# Editing a minibinder against a ferric uptake regulation protein

The target is the ferric uptake regulation protein from Nitrosomonadaceae, or possibly one domain of it, and belongs to a family of metal-sensing bacterial transcription regulators.

Target sequence: MERNTRQRNAILGVITEAGRPLSTQEILVEGQAAVPSLSIATVYRTLKDLITEGWIVPVKLPGEADRYELTKLGKHYHFKCSSCSKVFDIHERIKNNNLPAPADFIVESYDLILYGRCSECVPKPGGTEPGVAKHLV

Starting binder, 73 residues: DDEFARRFFASLSDEELQAAIIFLQGRASELREERRSGKISDAAYRVIKSPVVNLLLLAYEEYLRRKRAKAAQ

Computed backbone of the complex, before any changes:
Amino acid sequence: MERNTRQRNAILGVITEAGRPLSTQEILVEGQAAVPSLSIATVYRTLKDLITEGWIVPVKLPGEADRYELTKLGKHYHFKCSSCSKVFDIHERIKNNNLPAPADFIVESYDLILYGRCSECVPKPGGTEPGVAKHLV
Amino acid sequence: DDEFARRFFASLSDEELQAAIIFLQGRASELREERRSGKISDAAYRVIKSPVVNLLLLAYEEYLRRKRAKAAQ
């Protein structure tokens, strides 16, 4: 088994298991659990190959480095936590497209990005500081 | 093992394959929530999630194979 195949499978596995868009650093750290020698250069090269092959897509957020997620069936949107910088998927469809638009404009499509605090970063009752985030997505 | 799963996914219609992927994605999401909420332990999660993730990847492999074949027409 080629070393590149093991590294590629580790990276793709990390992205698939996360169930959300990951940064290159998140991919590196999680991938090193399976392949301790994994380098950031290998991560970038492998992500490029996986995009070309159709396995993953880049998630582009204004003013942010790209995140990467498994290619999904159907339209979905994103939530960025302003506290931990993690990005999450929003699976709900907006049923009513009553979007504000200029008069005589026809809205053909839209994207949605929400910014806020994720469940691990909201203040908890009793004043306890949020602990190490549980990233179970 | 994997060969059985590949033959199974290859036997599905496009609609059946997409439904299988959606089901497996949903199952993976449910497992992540059960771990997060404490319903299952970290150890149980590791054991249960591996076959779900593996099947999801094999289903996507077939999906992408079909997508590339259609693009070549």

The site on the target comprises helical residues L12, G13, T16, E17, A18 and E53, strand residue L70, and loop residues G19, G54, W55, T71, K72, L73 and E120. The binder faces it with its second and third helices. Every structure and binding effect here is computed, not measured. Each variant is made from, and compared with, the best design so far, called the parent sequence.

## Variant 1

K49->L + L64->R + R68->K alters helix 3, where K49 forms a salt bridge with target E17, L64 rests on target G54 and W55, and R68 grazes target E53. With these edits, the target is predicted to find the binder a far looser partner. No reliable pose emerges, so there are no new contacts to read. Losing a salt bridge while putting charge against a tryptophan could be costly, but that is conjecture.

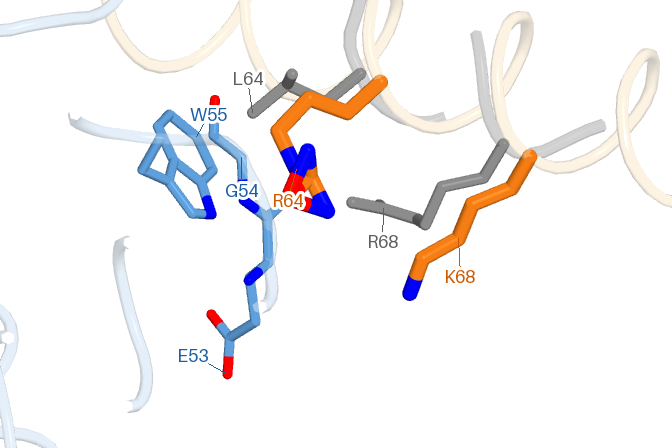
L64->R and R68->K near target E53, G54 and W55, with old side chains gray, new ones orange and target residues blue. In every panel, a dashed line is a polar contact in that particular model; the text follows the consensus of the predictions, so the two can differ.

## Variant 2

L56->K + L64->F replaces one leucine that skims target T16 and L70 and another that covers target G54 and W55. The modelled binder holds the target much less firmly. K56 lies against T16, and F64 keeps the old contacts while adding target T71. Contacts alone do not explain the loss; the lysine's charge or the ring's bulk may suit this surface poorly.

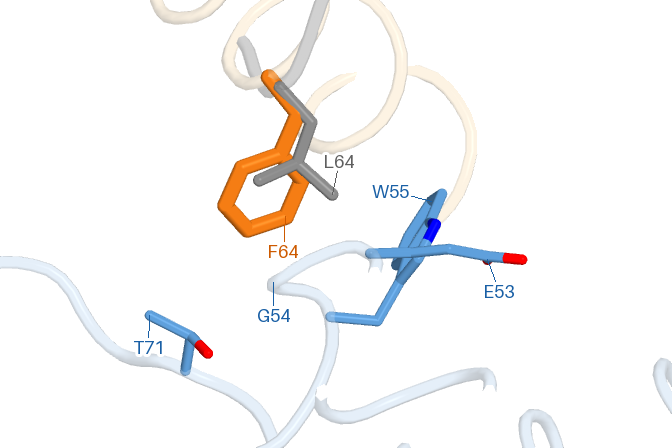
L64->F beside target E53, G54, W55 and T71.

## Variant 3

In R32->L + E33->V + K49->H, the outgoing R32 hydrogen-bonds to the target's E17 backbone and touches its A18 and G19. E33 has no lasting contact, and K49 pairs with E17. This form is predicted to perform on a par with the parent sequence. L32 retains only G19, V33 stays free, and H49 touches E17 without a salt bridge. New contacts, including a hydrogen bond from binder Q25 to the target's L73 backbone, may compensate.

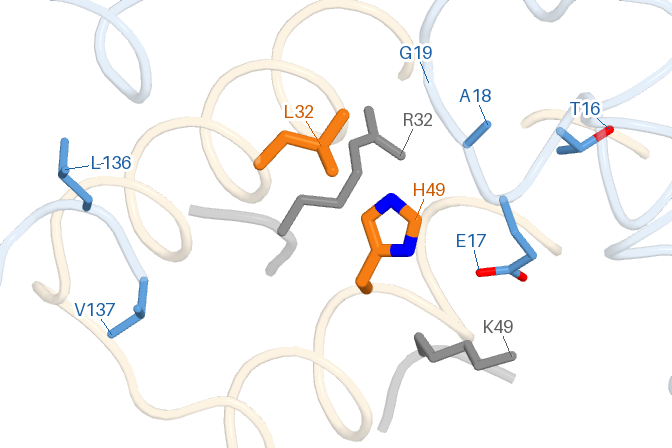
R32->L and K49->H around target T16, E17, A18 and G19.

## Variant 4

I21->V + L57->M changes the binder's cover over target L73 and over target L12 and T16, respectively. Predicted affinity is essentially unchanged. V21 still meets L73, while M57 keeps both partners and reaches target W55. Both positions seem to allow some variation in hydrophobic shape.

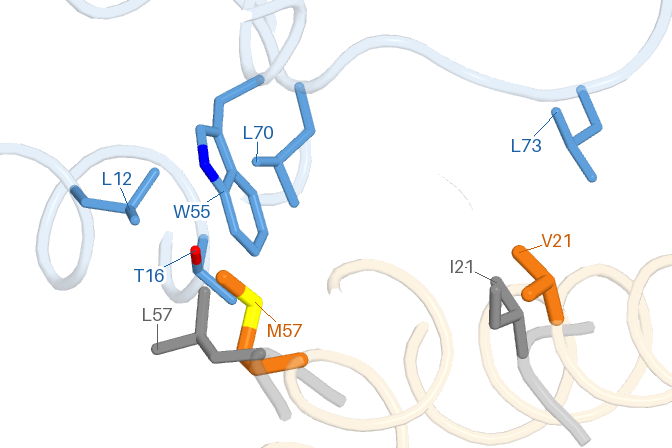
L57->M and I21->V with target L12, T16, W55, L70 and L73.

## Variant 5

R35->H + R68->Q removes two arginines, the first without a steady partner and the second just brushing target E53. In the computed standing, the variant roughly matches the parent sequence. H35 is also unengaged and Q68 brushes E53, so neither charge appears to matter much here.

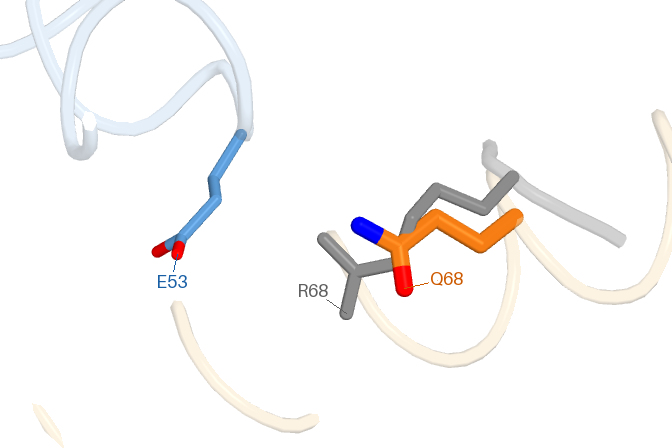
R68->Q next to target E53.

## Variant 6

L57->I + Y60->M + L64->I reworks the middle of helix 3. L57 contacts target L12 and T16, and L64 target G54 and W55. Y60 lies against target W55, L70 and T71, hydrogen-bonding to the T71 backbone. The predicted verdict on binding is favorable, and this becomes the parent sequence.

All three new side chains touch W55, with M60 keeping T71 and I64 keeping G54. The tyrosine's hydrogen bond goes, but binder Q25 now bonds to the backbone of target T71 and L73, and binder R68 settles against target E53. The aliphatic set may fit better around the indole ring, though no single edit can be credited.

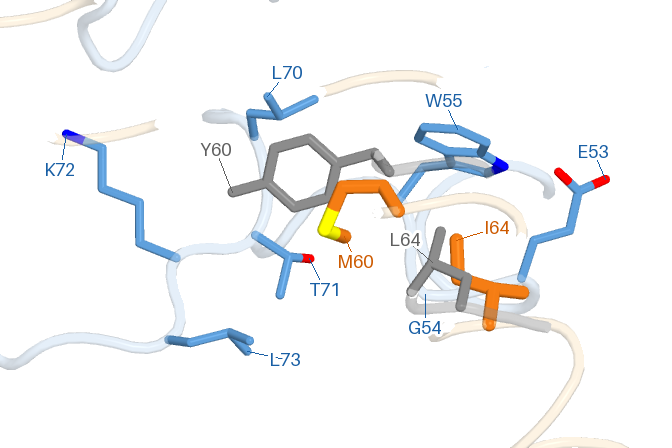
Y60->M and L64->I against target G54, W55, L70 and T71.

## Variant 7

A20->S + A28->R + K49->I replaces two helix 2 alanines that lack steady contacts, along with the lysine paired with target E17. The target is predicted to find this a tighter partner, so the edits are carried forward.

The pose shifts. S20 stays free, but R28 hydrogen-bonds to the target's T16 backbone and lies along its E17 and G19, despite the like charge of target K72 nearby. I49 touches E17, which gains a salt bridge from binder R32 and a hydrogen bond from binder Y45, while binder Q25 loses its backbone bonds. Arginine suits the exposed carbonyls at a helix end, and the gain plausibly comes from this whole reorganization.

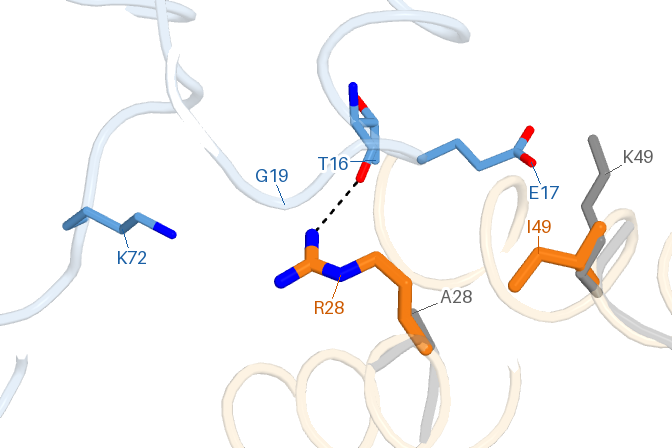
A28->R and K49->I near target T16, E17, G19 and K72, with the old binder laid onto the new pose.

## Variant 8

Q18->E + I57->L + R68->K affects Q18 on target L73, I57 now on target L12, T16 and W55, and R68 on target E53. The binder is expected to hold the target far less firmly. E18 keeps L73, but L57 loses L12 and K68 hardly reaches E53. Binder R32 also loses its salt bridge and Y45 its packing with target E17. Leucine served at 57 in the starting design, so any penalty from it probably depends on its neighbors.

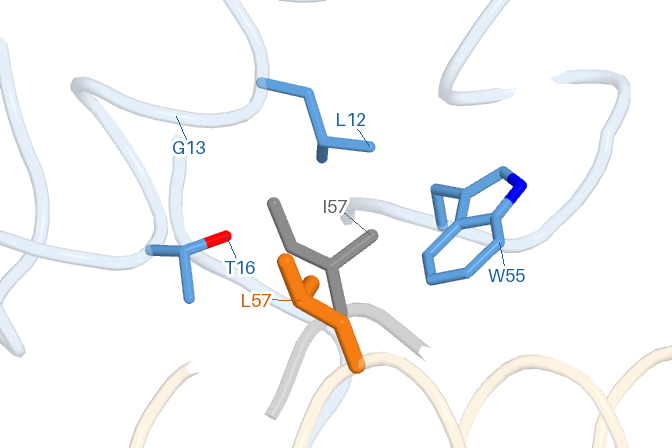
I57->L among target L12, G13, T16 and W55.

## Variant 9

I57->Q + I64->V + R68->H changes both isoleucines flanking target W55 and the arginine on target E53. This form performs far below the parent sequence in the prediction, and its placement on the target is uncertain. A polar amide at 57 and a shorter side chain at 64 could both weaken the hydrophobic patch.

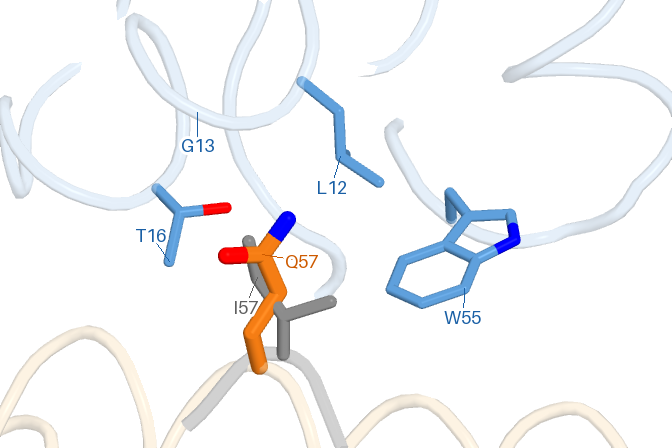
I57->Q with target L12, G13, T16 and W55.

## Variant 10

R28->W + Y63->H replaces the arginine bonded to the target's T16 backbone and a tyrosine resting on target L73. Predicted affinity is greatly reduced. In a shifted pose, W28 touches T16 without the hydrogen bond and H63 stays on L73. Binder R32 and Y45 lose their bonds to target E17, suggesting that R28 may help hold that arrangement, though the histidine could contribute to the loss.

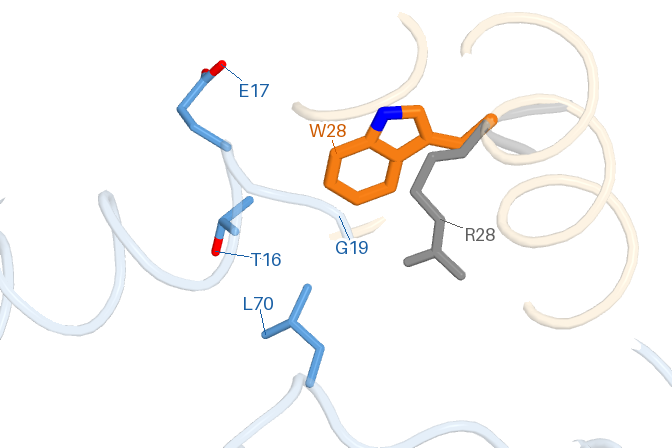
R28->W near target T16, E17, G19 and L70, with the old binder laid onto the new pose.

## Variant 11

Q18->E + Q25->E puts two acids on helix 2, where Q18 touches target L73 and Q25 has no stable partner. The variant outperforms the parent sequence in the calculation and takes its place. E18 still lies on L73, and E25 just reaches target K72. So little changes that the contacts hardly explain the gain, although negative charge might ease the proximity of K72 and binder R28. The result also suggests that Q18->E alone did not cause the loss in variant 8.

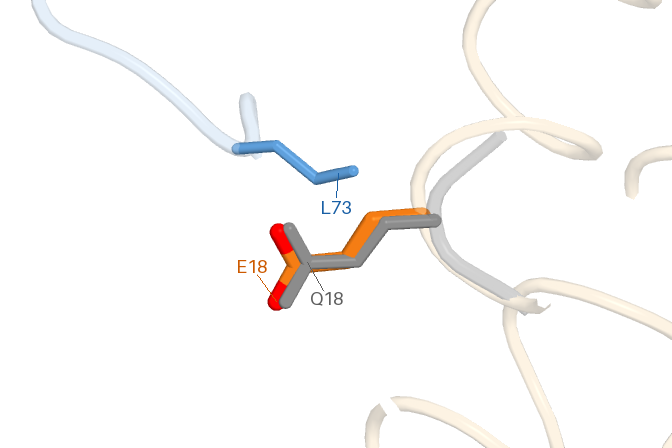
Q18->E beside target L73.

## Variant 12

E25->F + R32->Y exchanges the glutamate near target K72 and the arginine that pairs with target E17 and touches target A18. The computed verdict is unfavorable. F25 packs against target L70 and K72, while Y32 has no persistent contact. The added packing apparently cannot repay what the two charged residues provided.

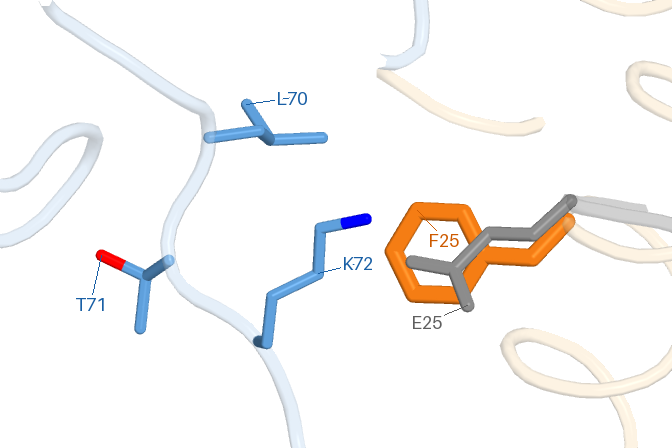
E25->F against target L70, T71 and K72.

## Variant 13

E18->P + R32->H + R36->N involves E18 on target L73, R32 on target E17 and A18, and R36 at the fringe of target E120. The target should find this an about equal partner, by prediction. P18 keeps L73 and N36 makes no steady contact. H32 retains A18 and hydrogen-bonds to the E17 backbone, so the salt bridge seems replaceable by another polar contact here.

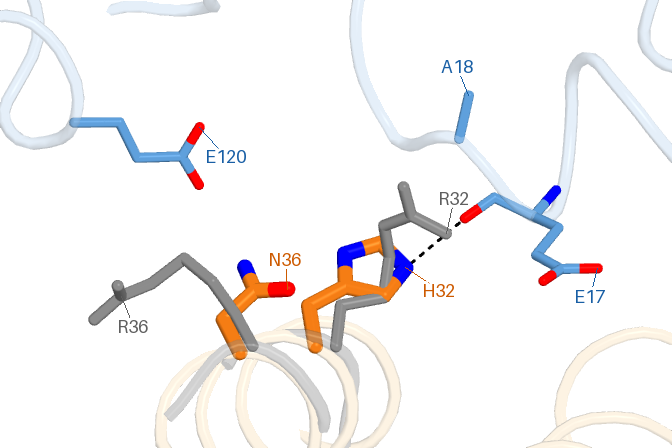
R32->H and R36->N with target E17, A18 and E120.

## Variant 14

R28->W + R32->V + L56->A removes both arginines around target T16 to G19 and shortens a leucine lying on T16. The modelled binder holds the target less firmly. W28 meets target T16 and L70, but V32 and A56 are disengaged. The pose moves, and binder Y45 and R46 lose their bonds to target E17. Hydrophobic replacements seem a poor match for this polar edge.

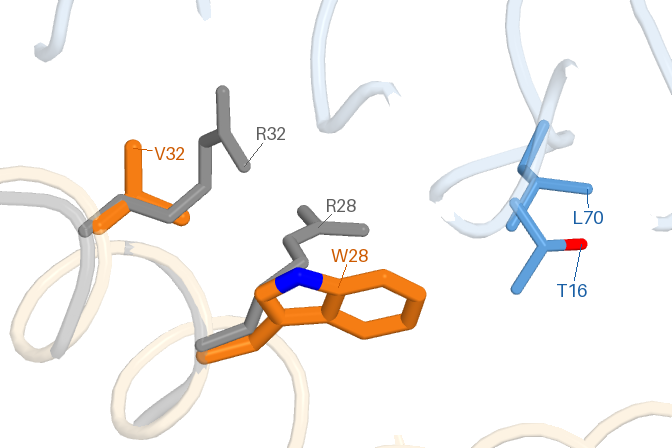
R28->W and R32->V near target T16 and L70, with the old binder laid onto the new pose.

## Variant 15

I21->E + R28->A + R68->K changes I21 on target L73, R28 on the target's T16 backbone, and R68, now bonded to the target's E53 backbone. This form is predicted to perform much worse than the parent sequence. E21 hydrogen-bonds to the L73 backbone and binder E25 pairs with target K72. However, A28 has no steady partner, K68 only skims E53, and binder R32 and Y45 lose their earlier bonds to target E17, which probably outweighs those gains.

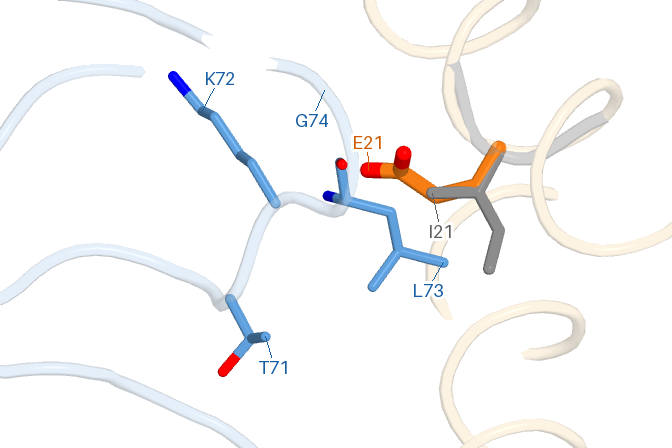
I21->E beside target T71, K72, L73 and G74, with the old binder laid onto the new pose.

## Variant 16

E18->N + E25->D shortens the side chains on target L73 and near target K72. Expected affinity stays about the same. N18 keeps L73, D25 makes no regular contact, and binder R28 moves its hydrogen bonding from target T16 to the backbone of target E17 and A18. Glutamate itself seems unnecessary at either position.

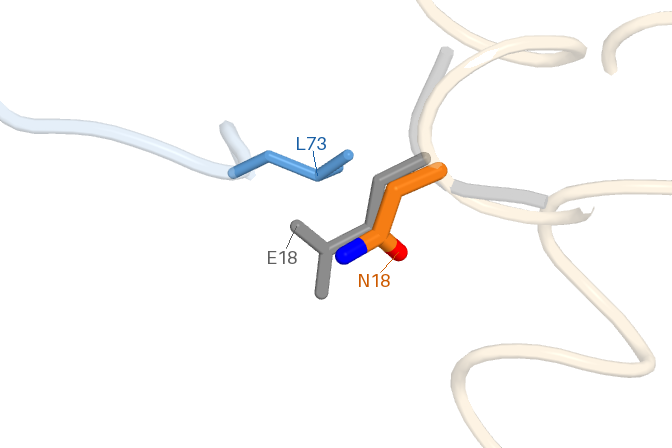
E18->N next to target L73.

## Variant 17

R28->Q + R36->N + I57->E replaces R28 at target T16, R36 near target E120, and I57 on target L12, T16 and W55. Its computed standing falls far below the parent sequence. The pose shifts, leaving Q28 unengaged, N36 grazing target K134 and H135, and E57 scarcely on W55. Since R36->N was tolerated in variant 13, the missing R28 and an acid facing the hydrophobic patch are the likelier causes.

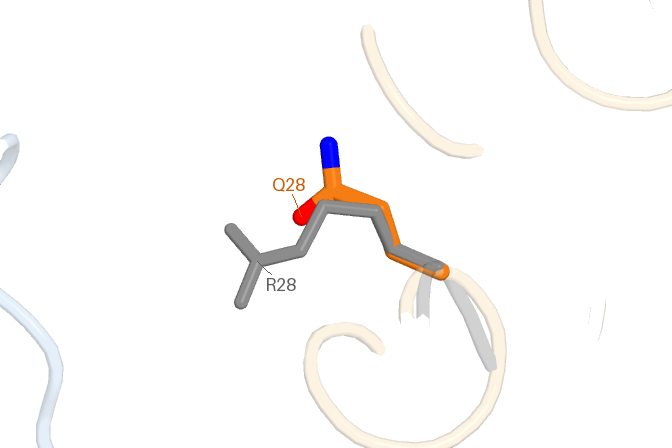
R28->Q, with the old binder laid onto the new pose and no target residue close enough to be drawn.

## Variant 18

R28->L + M60->R + E61->D changes R28 at target T16, M60 on target W55 and T71, and E61 on W55. The predicted binding verdict is unfavorable. R60 hydrogen-bonds to the backbone of W55 and T71, and D61 bonds to W55. Yet L28 only brushes T16, binder R32 loses its salt bridge, and binder I64 leaves target G54. The new bonds apparently do not cover these losses.

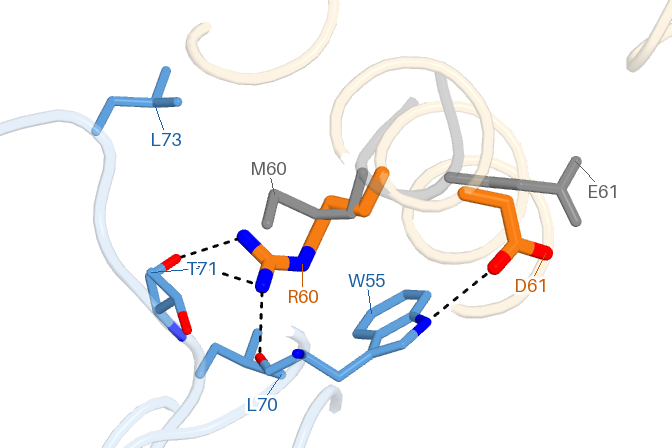
M60->R and E61->D against target W55, L70, T71 and L73.

## What this target wants

The best design is variant 11, which also carries the edits of variants 6 and 7. It is predicted to bind far better than the starting design, with a confidently modelled interface.

Final sequence: DDEFARRFFASLSDEELEASIIFLEGRRSELREERRSGKISDAAYRVIISPVVNLLILAMEEYIRRKRAKAAQ

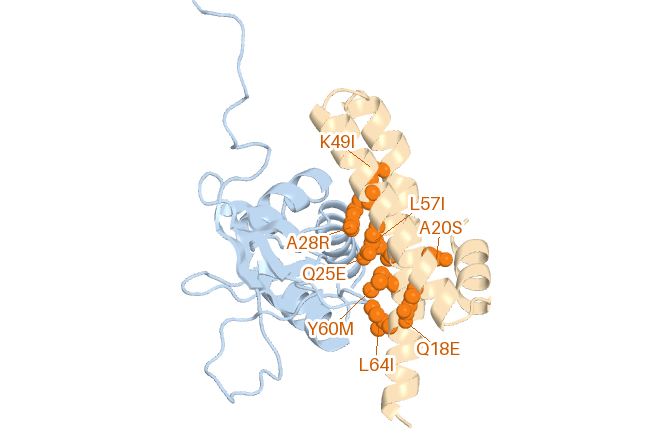
The final complex, target pale blue and binder pale orange, with side chains that differ from the start shown as orange spheres.

The predictions favor aliphatic side chains around target W55, supplied by binder I57, M60 and I64, with E61 alongside. I57 also reaches target L12 and joins binder V53 and L56 on target T16. Binder I21 and Y63 cover target L73, while position 18 beside them tolerates varied side chains.

Around target E17, they favor hydrogen-bond donors and positive charge: binder R28 at the neighboring backbone, supported by R32, Y45 and R46, with I49 packing. Every variant replacing R28 is predicted to bind worse, although each carries other edits. Histidine can serve at binder 32, and an acid at binder 25, near target K72, appears helpful or harmless.

The predictions argue against polar residues at binder 57 and against stripping the donors from 28 and 32. More tentatively, they disfavor arginine, phenylalanine or valine at 64 and lysine at 68, all seen only in combinations with large losses. Extra contacts elsewhere do not appear to repay a disturbed hold on target W55 or E17.